# A nanobody against 5-formyltetrahydrofolate cyclo-ligase

The target was 5-formyltetrahydrofolate cyclo-ligase from Alphaproteobacteria.

Target sequence: MGMNLQNISDKKKSLRKTAIQERELTSKYKRDKFATKLVNISHHYLSDGAIIAGYYPIKTELDIMPLMKHLSIVGHKILLPCITDSKILEFRDWDINKAILTQNIYAIPEPIEGQLLIPDYVYVPALLYDKNKYRLGYGGGFYDATIDYYRKNFSTKFIGVCYPANIKNNIYHEKHDQKVDFVIDLGKKYIID

Starting nanobody, numbered sequentially along the chain: QVQLVETGGGLVQAGGSLRLSCVASGGTFSRYNMGWFRQAPGKERDFVAGILATNDRPYYQDSVKGRFTISRDNAKNTVYLQMNSLKPEDTAVYYCKAFSPPRRPGEPPIDVWGRGTLVTVSS

Predicted structure:
Amino acid sequence: MGMNLQNISDKKKSLRKTAIQERELTSKYKRDKFATKLVNISHHYLSDGAIIAGYYPIKTELDIMPLMKHLSIVGHKILLPCITDSKILEFRDWDINKAILTQNIYAIPEPIEGQLLIPDYVYVPALLYDKNKYRLGYGGGFYDATIDYYRKNFSTKFIGVCYPANIKNNIYHEKHDQKVDFVIDLGKKYIID
Amino acid sequence: QVQLVETGGGLVQAGGSLRLSCVASGGTFSRYNMGWFRQAPGKERDFVAGILATNDRPYYQDSVKGRFTISRDNAKNTVYLQMNSLKPEDTAVYYCKAFSPPRRPGEPPIDVWGRGTLVTVSS
Repeated sequence: MGMNLQNISDKKKSLRKTAIQERELTSKYKRDKFATKLVNISHHYLSDGAIIAGYYPIKTELDIMPLMKHLSIVGHKILLPCITDSKILEFRDWDINKAILTQNIYAIPEPIEGQLLIPDYVYVPALLYDKNKYRLGYGGGFYDATIDYYRKNFSTKFIGVCYPANIKNNIYHEKHDQKVDFVIDLGKKYIID
Repeated sequence: QVQLVETGGGLVQAGGSLRLSCVASGGTFSRYNMGWFRQAPGKERDFVAGILATNDRPYYQDSVKGRFTISRDNAKNTVYLQMNSLKPEDTAVYYCKAFSPPRRPGEPPIDVWGRGTLVTVSS
């Protein structure tokens, strides 16, 4: 890759715009079908009784809510991310049926109560994933900082999720960009490892 | 700044027990998350157990759950790893780590390792 940092930044911005447009074309029927597929594949890779961080889906993100409800029912503890000043996300226990959420400075719901916990697994939303498990997010840098911190200090595994159309062969990445541990390919019902 | 010294390593037969200690000096011990990591020959350093500063909640790698117990004593600036039902695959150099993300803008993170202590489990 012969691009400098400014050219990489411009290419990433263009890719984000395209990925957002493609995601808006995914019908509600397909979105609901992928949400169900995510539930069905989850037992293949999760340890019993694990502490699992999801995310609150916004706009056209893959709807992880059915998965989080299922995982809670079968005995997992569910967390949601909370932003911090250091860009390293914290994760709070969330009772999916009762707990109150408040919007953070990015208008993303997060829990105001619940114990801070270290997850065994974190589902990581992104606009794009590639076959090498790099992602393209919204550009805030929170998941890169978070993956780096938790990987250094704990045994947390990071699971990439997006729509199958948003899995590419190769996307641009920089030295500080972090791979996830697995990417779920809902189109082919298998795990990119 | 913060310095960490591990003790308690040694040779033990499979099925036996050891207790590792890690004494911290410098800084404010109660601020630190504490962890134990291990490095087997030819392998990378791997997480074993952690304990948070905020609530003393322990975290364990799956392979040691039920056999190892991490605890901390803030009065003695010490974190412990009680290792029971030891197996040959637990053989490694065990490292203590103190870590914390920054709490305020501009504050440096804590990210400090001990020297390590060797644990050998014979079959």

All structures and binding effects here are model predictions, and experiments might show something different.

## CDR2 and the target surface around Ile118

The first variant was p.Leu52Arg, in the nanobody's CDR2, where the leucine rested against target Ile118 and Phe154. Compared with the starting design, the substitution was predicted to be severely damaging. No reliable binding arrangement emerged, so there were no new contacts to read. A long, charged side chain probably suited these hydrophobic neighbours poorly, since they could not make up for the water it would have to shed.

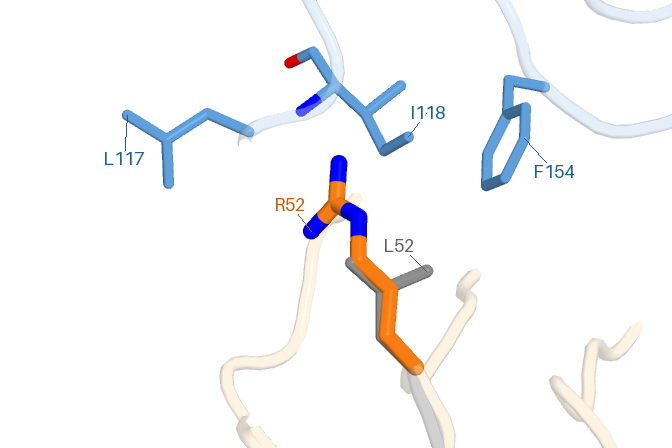
Close-up of p.Leu52Arg by target Leu117, Ile118 and Phe154, with the old side chain in gray, the new one in orange and target residues in blue. Here and below, any dashes link polar atoms that lie close in one sampled model; only those that persist from model to model count as bonds in the text.

Next came p.Arg57Gly+p.Asp111Asn. Arg57, in CDR2, lay against target Leu117, while Asp111, in CDR3, had no steady partner on the target. The pair was predicted to be highly damaging, leaving the nanobody's placement uncertain. Glycine may have loosened CDR2, or the loss of charge may have disturbed CDR3, but the two effects could not be separated.

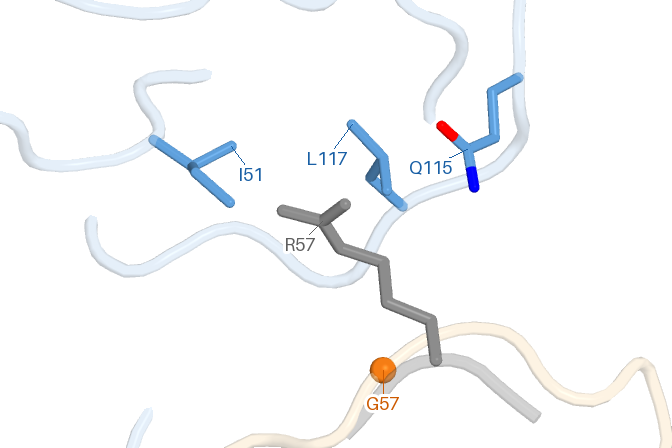
The p.Arg57Gly substitution, with target Ile51, Gln115 and Leu117.

The substitution p.Tyr59Lys replaced a CDR2 tyrosine that packed against target Ile118 and hydrogen-bonded to its backbone. The prediction was strongly damaging, with no dependable model of the complex. Lysine is narrower and more flexible than tyrosine, and the starting interface may have had too little support elsewhere to absorb the loss of the ring.

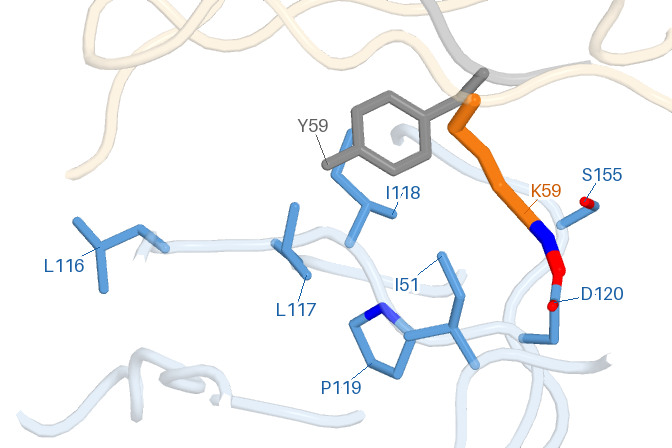
Close-up of p.Tyr59Lys among target Leu117, Ile118, Pro119 and Asp120.

## CDR3 and the target residues facing it

In CDR3, p.Phe99Asp changed a residue whose ring lay against target Asn153 and Phe154. This was predicted to be very damaging, and the nanobody found no convincing position. Aspartate offers little nonpolar surface and is costly to bury, so it was probably a poor partner for the target's aromatic ring.

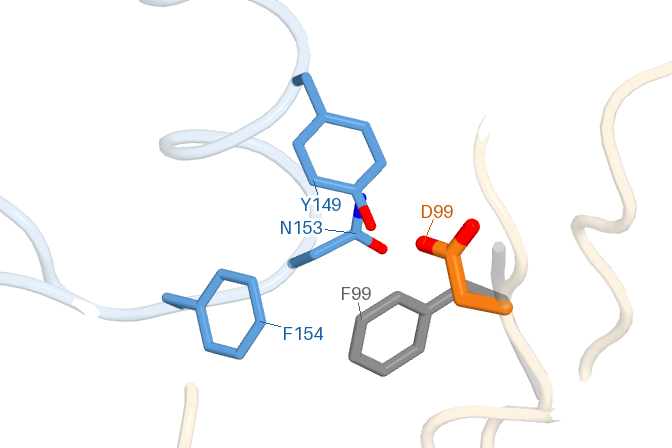
The p.Phe99Asp substitution, with target Tyr149, Asn153 and Phe154.

Further along CDR3, p.Pro102Asn replaced a proline that only grazed target Ser86. It was predicted to be severely damaging, and no trustworthy complex was obtained. So faint a contact did not explain the result. Proline restricts the backbone, however, and may have held the loop in a useful shape.

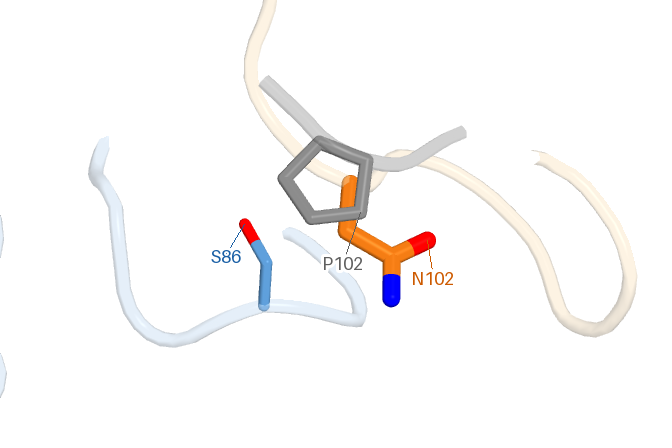
Close-up of p.Pro102Asn beside target Ser86.

With p.Phe99Ser, the nanobody's ring against target Asn153 and Phe154 gave way to a small, neutral, polar side chain. The predicted effect was strongly damaging, with the binding arrangement unresolved. Because serine carries no charge, the lost bulk and nonpolar surface seemed a better explanation for both results at position 99 than charge alone.

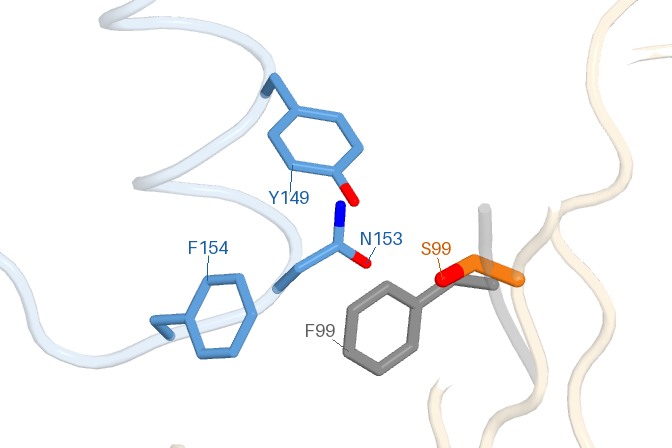
The p.Phe99Ser substitution near target Tyr149, Asn153 and Phe154.

## Contact residues and their neighbours in CDR2 and CDR3

The starting design was still the best design so far when p.Tyr59Arg was tried at the CDR2 residue that packed on and hydrogen-bonded to target Ile118. The substitution was predicted to be highly damaging and yielded no credible placement. Arginine has a flat end group and can donate hydrogen bonds, but in this setting its flexible chain apparently could not stand in for tyrosine.

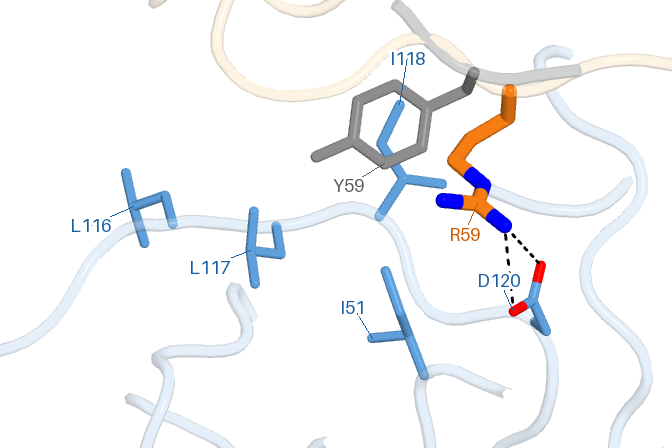
Close-up of p.Tyr59Arg with target Leu116, Leu117, Ile118 and Asp120.

The variant p.Thr54Lys+p.Pro101Leu altered both loops. Thr54, in CDR2, made no lasting contact with the target, and Pro101, in CDR3, rested on target Tyr149. Together they were predicted to be very damaging, and the complex could not be modelled with confidence. Proline rings often stack well on aromatic side chains, so that loss may have mattered, but the added charge in CDR2 was also a possible cause.

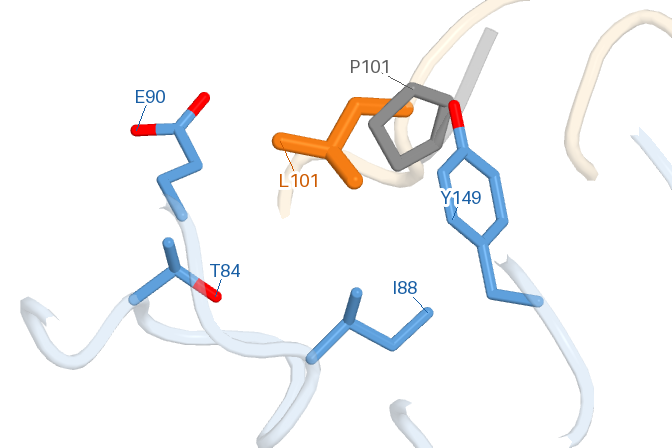
The p.Pro101Leu substitution, with target Thr84, Ile88, Glu90 and Tyr149.

In p.Phe99Val+p.Pro101Ala, both changes fell in CDR3, where Phe99 met target Asn153 and Phe154 and Pro101 met target Tyr149. A severely damaging effect was predicted, with no settled position for the nanobody. Both replacements were nonpolar but smaller, which probably thinned the packing, although neither could be singled out from this variant.

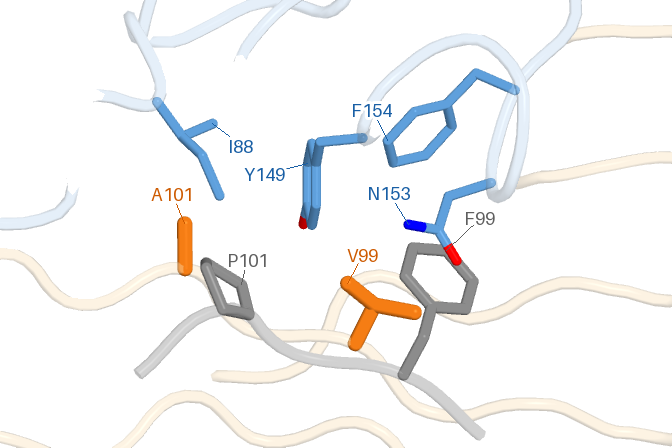
Close-up of p.Phe99Val+p.Pro101Ala with target Ile88, Tyr149, Asn153 and Phe154.

The substitution p.Leu52Asn put a polar side chain of similar size in place of the CDR2 leucine that touched target Ile118 and Phe154. It was predicted to be strongly damaging, and no reliable complex formed in the model. Taken with the arginine result, this suggested that polarity was the difficulty: an amide gives up hydrogen bonds to water and gets none back from hydrocarbon side chains.

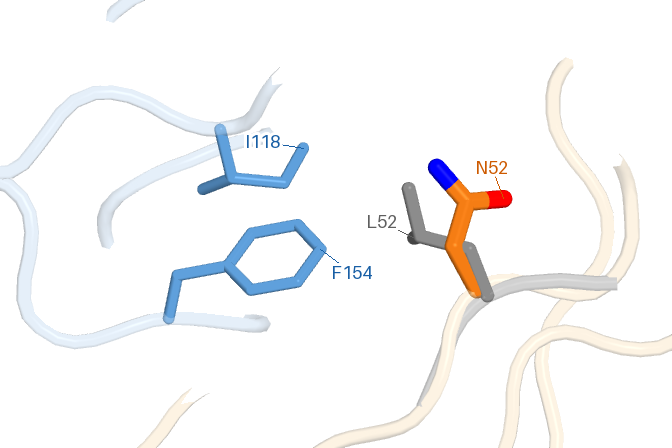
The p.Leu52Asn substitution by target Ile118 and Phe154.

Then p.Tyr59Leu exchanged the nanobody's tyrosine, with its packing and hydrogen bond at target Ile118, for a purely aliphatic residue. The prediction came out highly damaging, and the binding geometry remained undefined. Hydrophobicity alone seemed insufficient here, perhaps because leucine had neither the reach nor the polar tip of tyrosine.

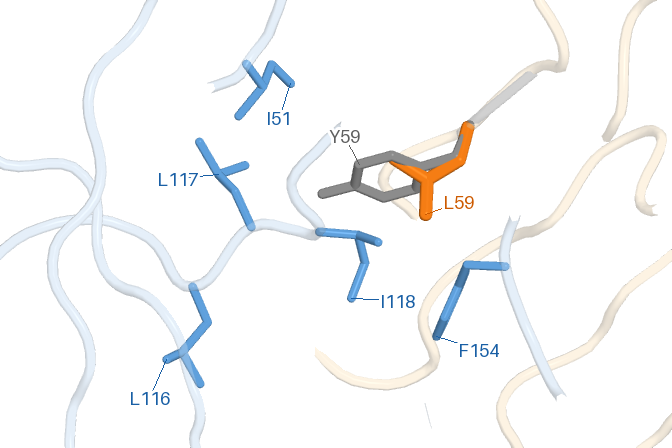
Close-up of p.Tyr59Leu with target Leu116, Leu117, Ile118 and Phe154.

In CDR3, p.Asp111Trp introduced a large aromatic side chain where the aspartate had no regular contact with the target. This was predicted to be very damaging and gave no dependable placement. No lost target contact accounted for it. Tryptophan may have crowded its surroundings, or the aspartate may have helped organize the loop.

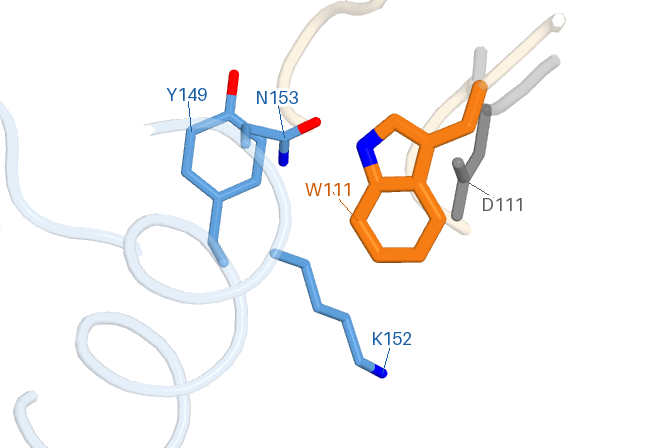
The p.Asp111Trp substitution, with target Tyr149, Lys152 and Asn153.

## CDR2 along the target's Gln115–Ile118 loop

The variant p.Arg57Val shortened the CDR2 side chain that lay against target Leu117. Relative to the starting design, it was predicted to be advantageous, and it became the best design so far. Val57 only brushed target Gln115 and Leu117, while the nanobody's Phe99 gained packing against target Tyr149. The benefit was therefore probably indirect. A compact, β-branched residue may have steadied CDR2, as glycine would not, or the removal of a bulky charged group may have let the nanobody seat better.

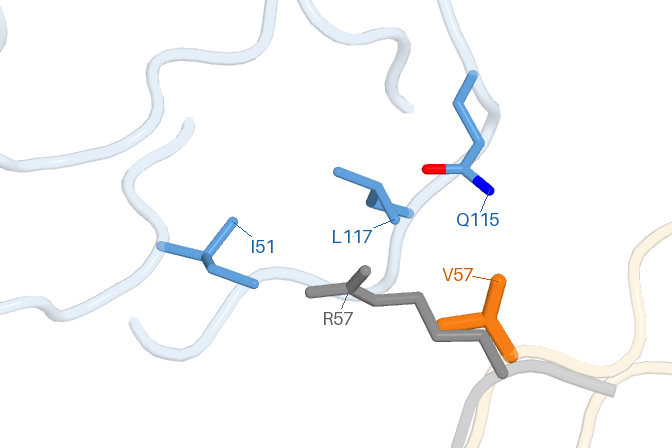
Close-up of p.Arg57Val with target Ile51, Gln115 and Leu117.

On that background, p.Leu52Val+p.Thr54Val changed the CDR2 leucine touching target Ile118 and Phe154, along with the nearby threonine, which had no steady target contact. The prediction for the pair was advantageous, and both substitutions were carried forward with Val57.

Val52 kept the leucine's partners and Val54 packed against target Leu116, although the nanobody's Tyr59 lost a contact with target Leu117. Valine resembles threonine in shape but has a methyl group in place of the hydroxyl, which plausibly suited a neighbouring leucine. Position 52, meanwhile, stayed nonpolar. Neither substitution was tried alone, so the credit belonged to the pair.

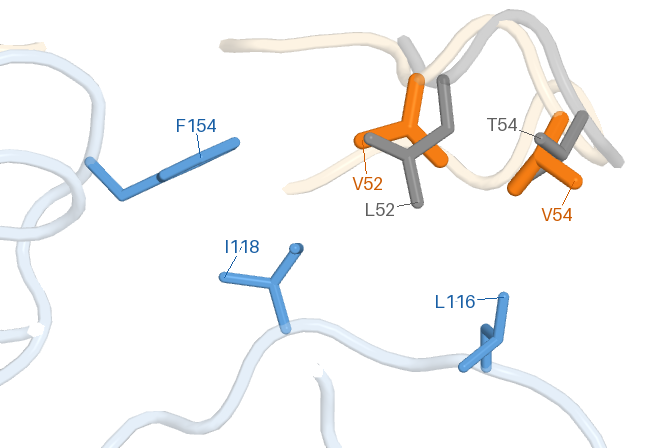
The p.Leu52Val+p.Thr54Val substitutions, with target Leu116, Ile118 and Phe154.

## CDR3 and position 59 of CDR2

The variant p.Tyr59Asn+p.Pro101Leu removed the nanobody's packed, hydrogen-bonded tyrosine at target Ile118 and its proline at target Tyr149. Against the best design so far, it was predicted to be severely damaging, with no credible binding arrangement. Asparagine may have been too short, and leucine may have altered the shape of CDR3. Every variant that changed Pro101 also carried another substitution, so the proline's own importance remained uncertain.

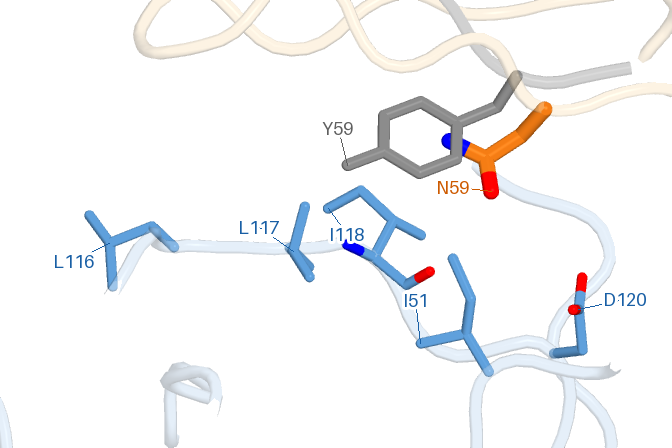
Close-up of p.Tyr59Asn with target Leu116, Leu117, Ile118 and Asp120.

Next, p.Phe99Val was tried alone, at a CDR3 ring that by then touched target Tyr149, Asn153 and Phe154. It was predicted to be strongly damaging, and the nanobody could not be placed reliably. Valine kept the nonpolar character but probably could not span these target residues. Along with aspartate and serine, it pointed to a need for a large, probably aromatic side chain.

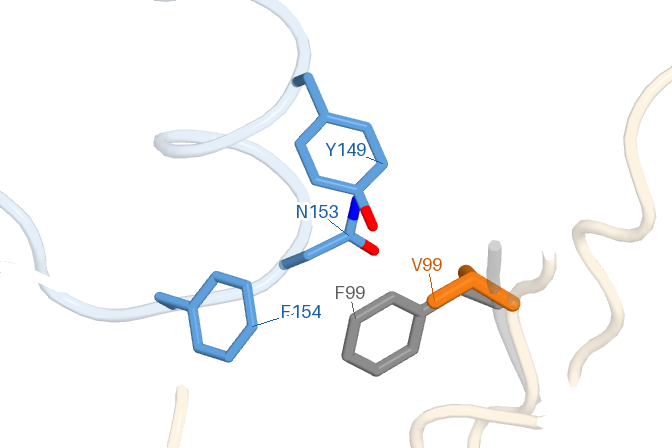
The p.Phe99Val substitution among target Tyr149, Asn153 and Phe154.

The substitution p.Glu107Leu replaced a CDR3 glutamate that had no lasting contact with the target. This change was predicted to be advantageous and joined the three valines in the best design so far.

Leu107 made no steady target contact either, but other residues shifted. The backbones of the nanobody's Ser100 and Pro102 gained hydrogen bonds to target Tyr149 and Thr84, respectively, and its Tyr59 regained packing on target Leu117. In exchange, Val57 lost its light contact with target Leu117, and Pro101 no longer rested on target Tyr149. Leucine may have favored a CDR3 shape that presented the backbone better, though the contacts did not reveal how.

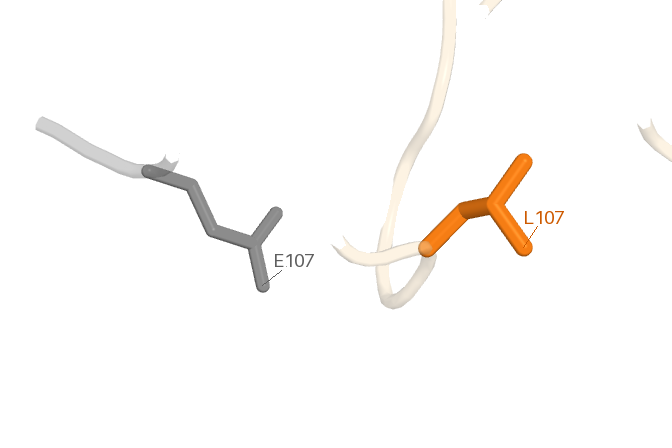
Close-up of p.Glu107Leu, with no target residue near enough to be drawn.

On this background, p.Tyr59Lys was tried again. The nanobody's tyrosine now packed on target Leu117 and Ile118 and hydrogen-bonded to the backbone of the latter. The substitution was predicted to be tolerated, leaving the design about level with the best design so far, and it was not carried forward.

Lys59 kept the packing and hydrogen bond at target Ile118 and formed a salt bridge with target Asp120, but did not retain the Leu117 contact. The nanobody's Val57 gained packing on target Gln115, while its Val52 lost touch with target Phe154. These gains and losses may have roughly cancelled. The same substitution had been predicted to be strongly damaging in the starting design, which suggested that a better-supported interface could absorb a change that a marginal one could not.

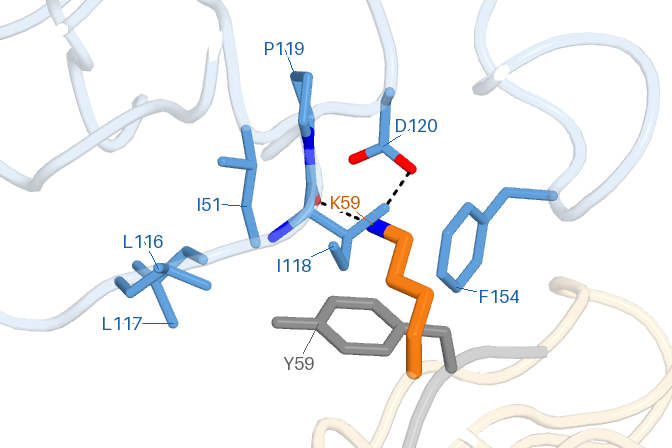
Close-up of p.Tyr59Lys with target Leu117, Ile118, Asp120 and Phe154.

## The whole interface

The best design overall carried p.Leu52Val+p.Thr54Val+p.Arg57Val+p.Glu107Leu. It was predicted to be far better than the starting design, and its interface was modelled with confidence.

Final nanobody: QVQLVETGGGLVQAGGSLRLSCVASGGTFSRYNMGWFRQAPGKERDFVAGIVAVNDVPYYQDSVKGRFTISRDNAKNTVYLQMNSLKPEDTAVYYCKAFSPPRRPGLPPIDVWGRGTLVTVSS

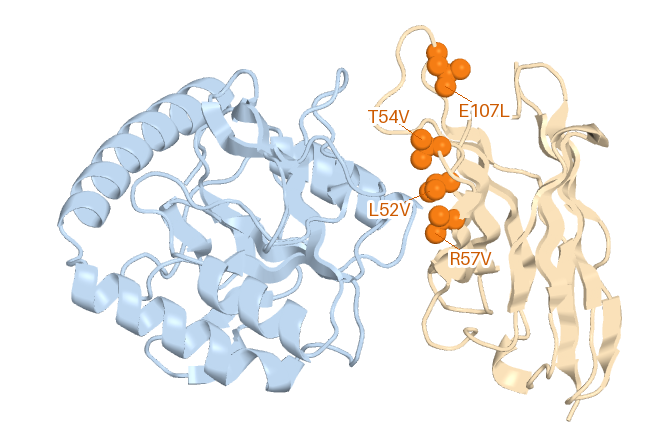
The whole final complex, with the target in pale blue, the nanobody in pale orange and the side chains that differ from the start as orange spheres.

Along the target's Leu116–Ile118 stretch, the predictions favored compact, nonpolar CDR2 side chains: Val52 against target Ile118 and Phe154, Val54 against target Leu116, and valine over arginine at the edge position 57. The nanobody's Asn55 and Tyr59 hydrogen-bonded to the target backbone at Leu116 and Ile118, respectively. Tyrosine was the safest choice at 59, with lysine matching it only in the improved design.

At target Tyr149, Asn153 and Phe154, the predictions favored the large ring of the nanobody's Phe99. Around it, framework Phe37 and Phe47 packed on target Asn153, with Phe47 also reaching target Phe154 and Ser155. The nanobody's Lys97 hydrogen-bonded to target Asn153, and its Asn33 and Ser100 backbone to target Tyr149. Further along CDR3, Pro102, Arg103 and Arg104 made hydrogen bonds to the target's Ile83–Ser86 loop, and Arg103 formed a salt bridge with target Glu90. Of these surrounding residues only Pro102 was varied, so the roles of the others rested on the modelled structure alone.

In CDR3, the predictions favored keeping Pro102 and choosing leucine over glutamate at 107, probably for the sake of loop shape, and, less certainly, keeping Pro101. They argued against polar or charged side chains at nanobody position 52, small ones at 99, tryptophan at 111, and, in the starting design, lysine, arginine or leucine at 59.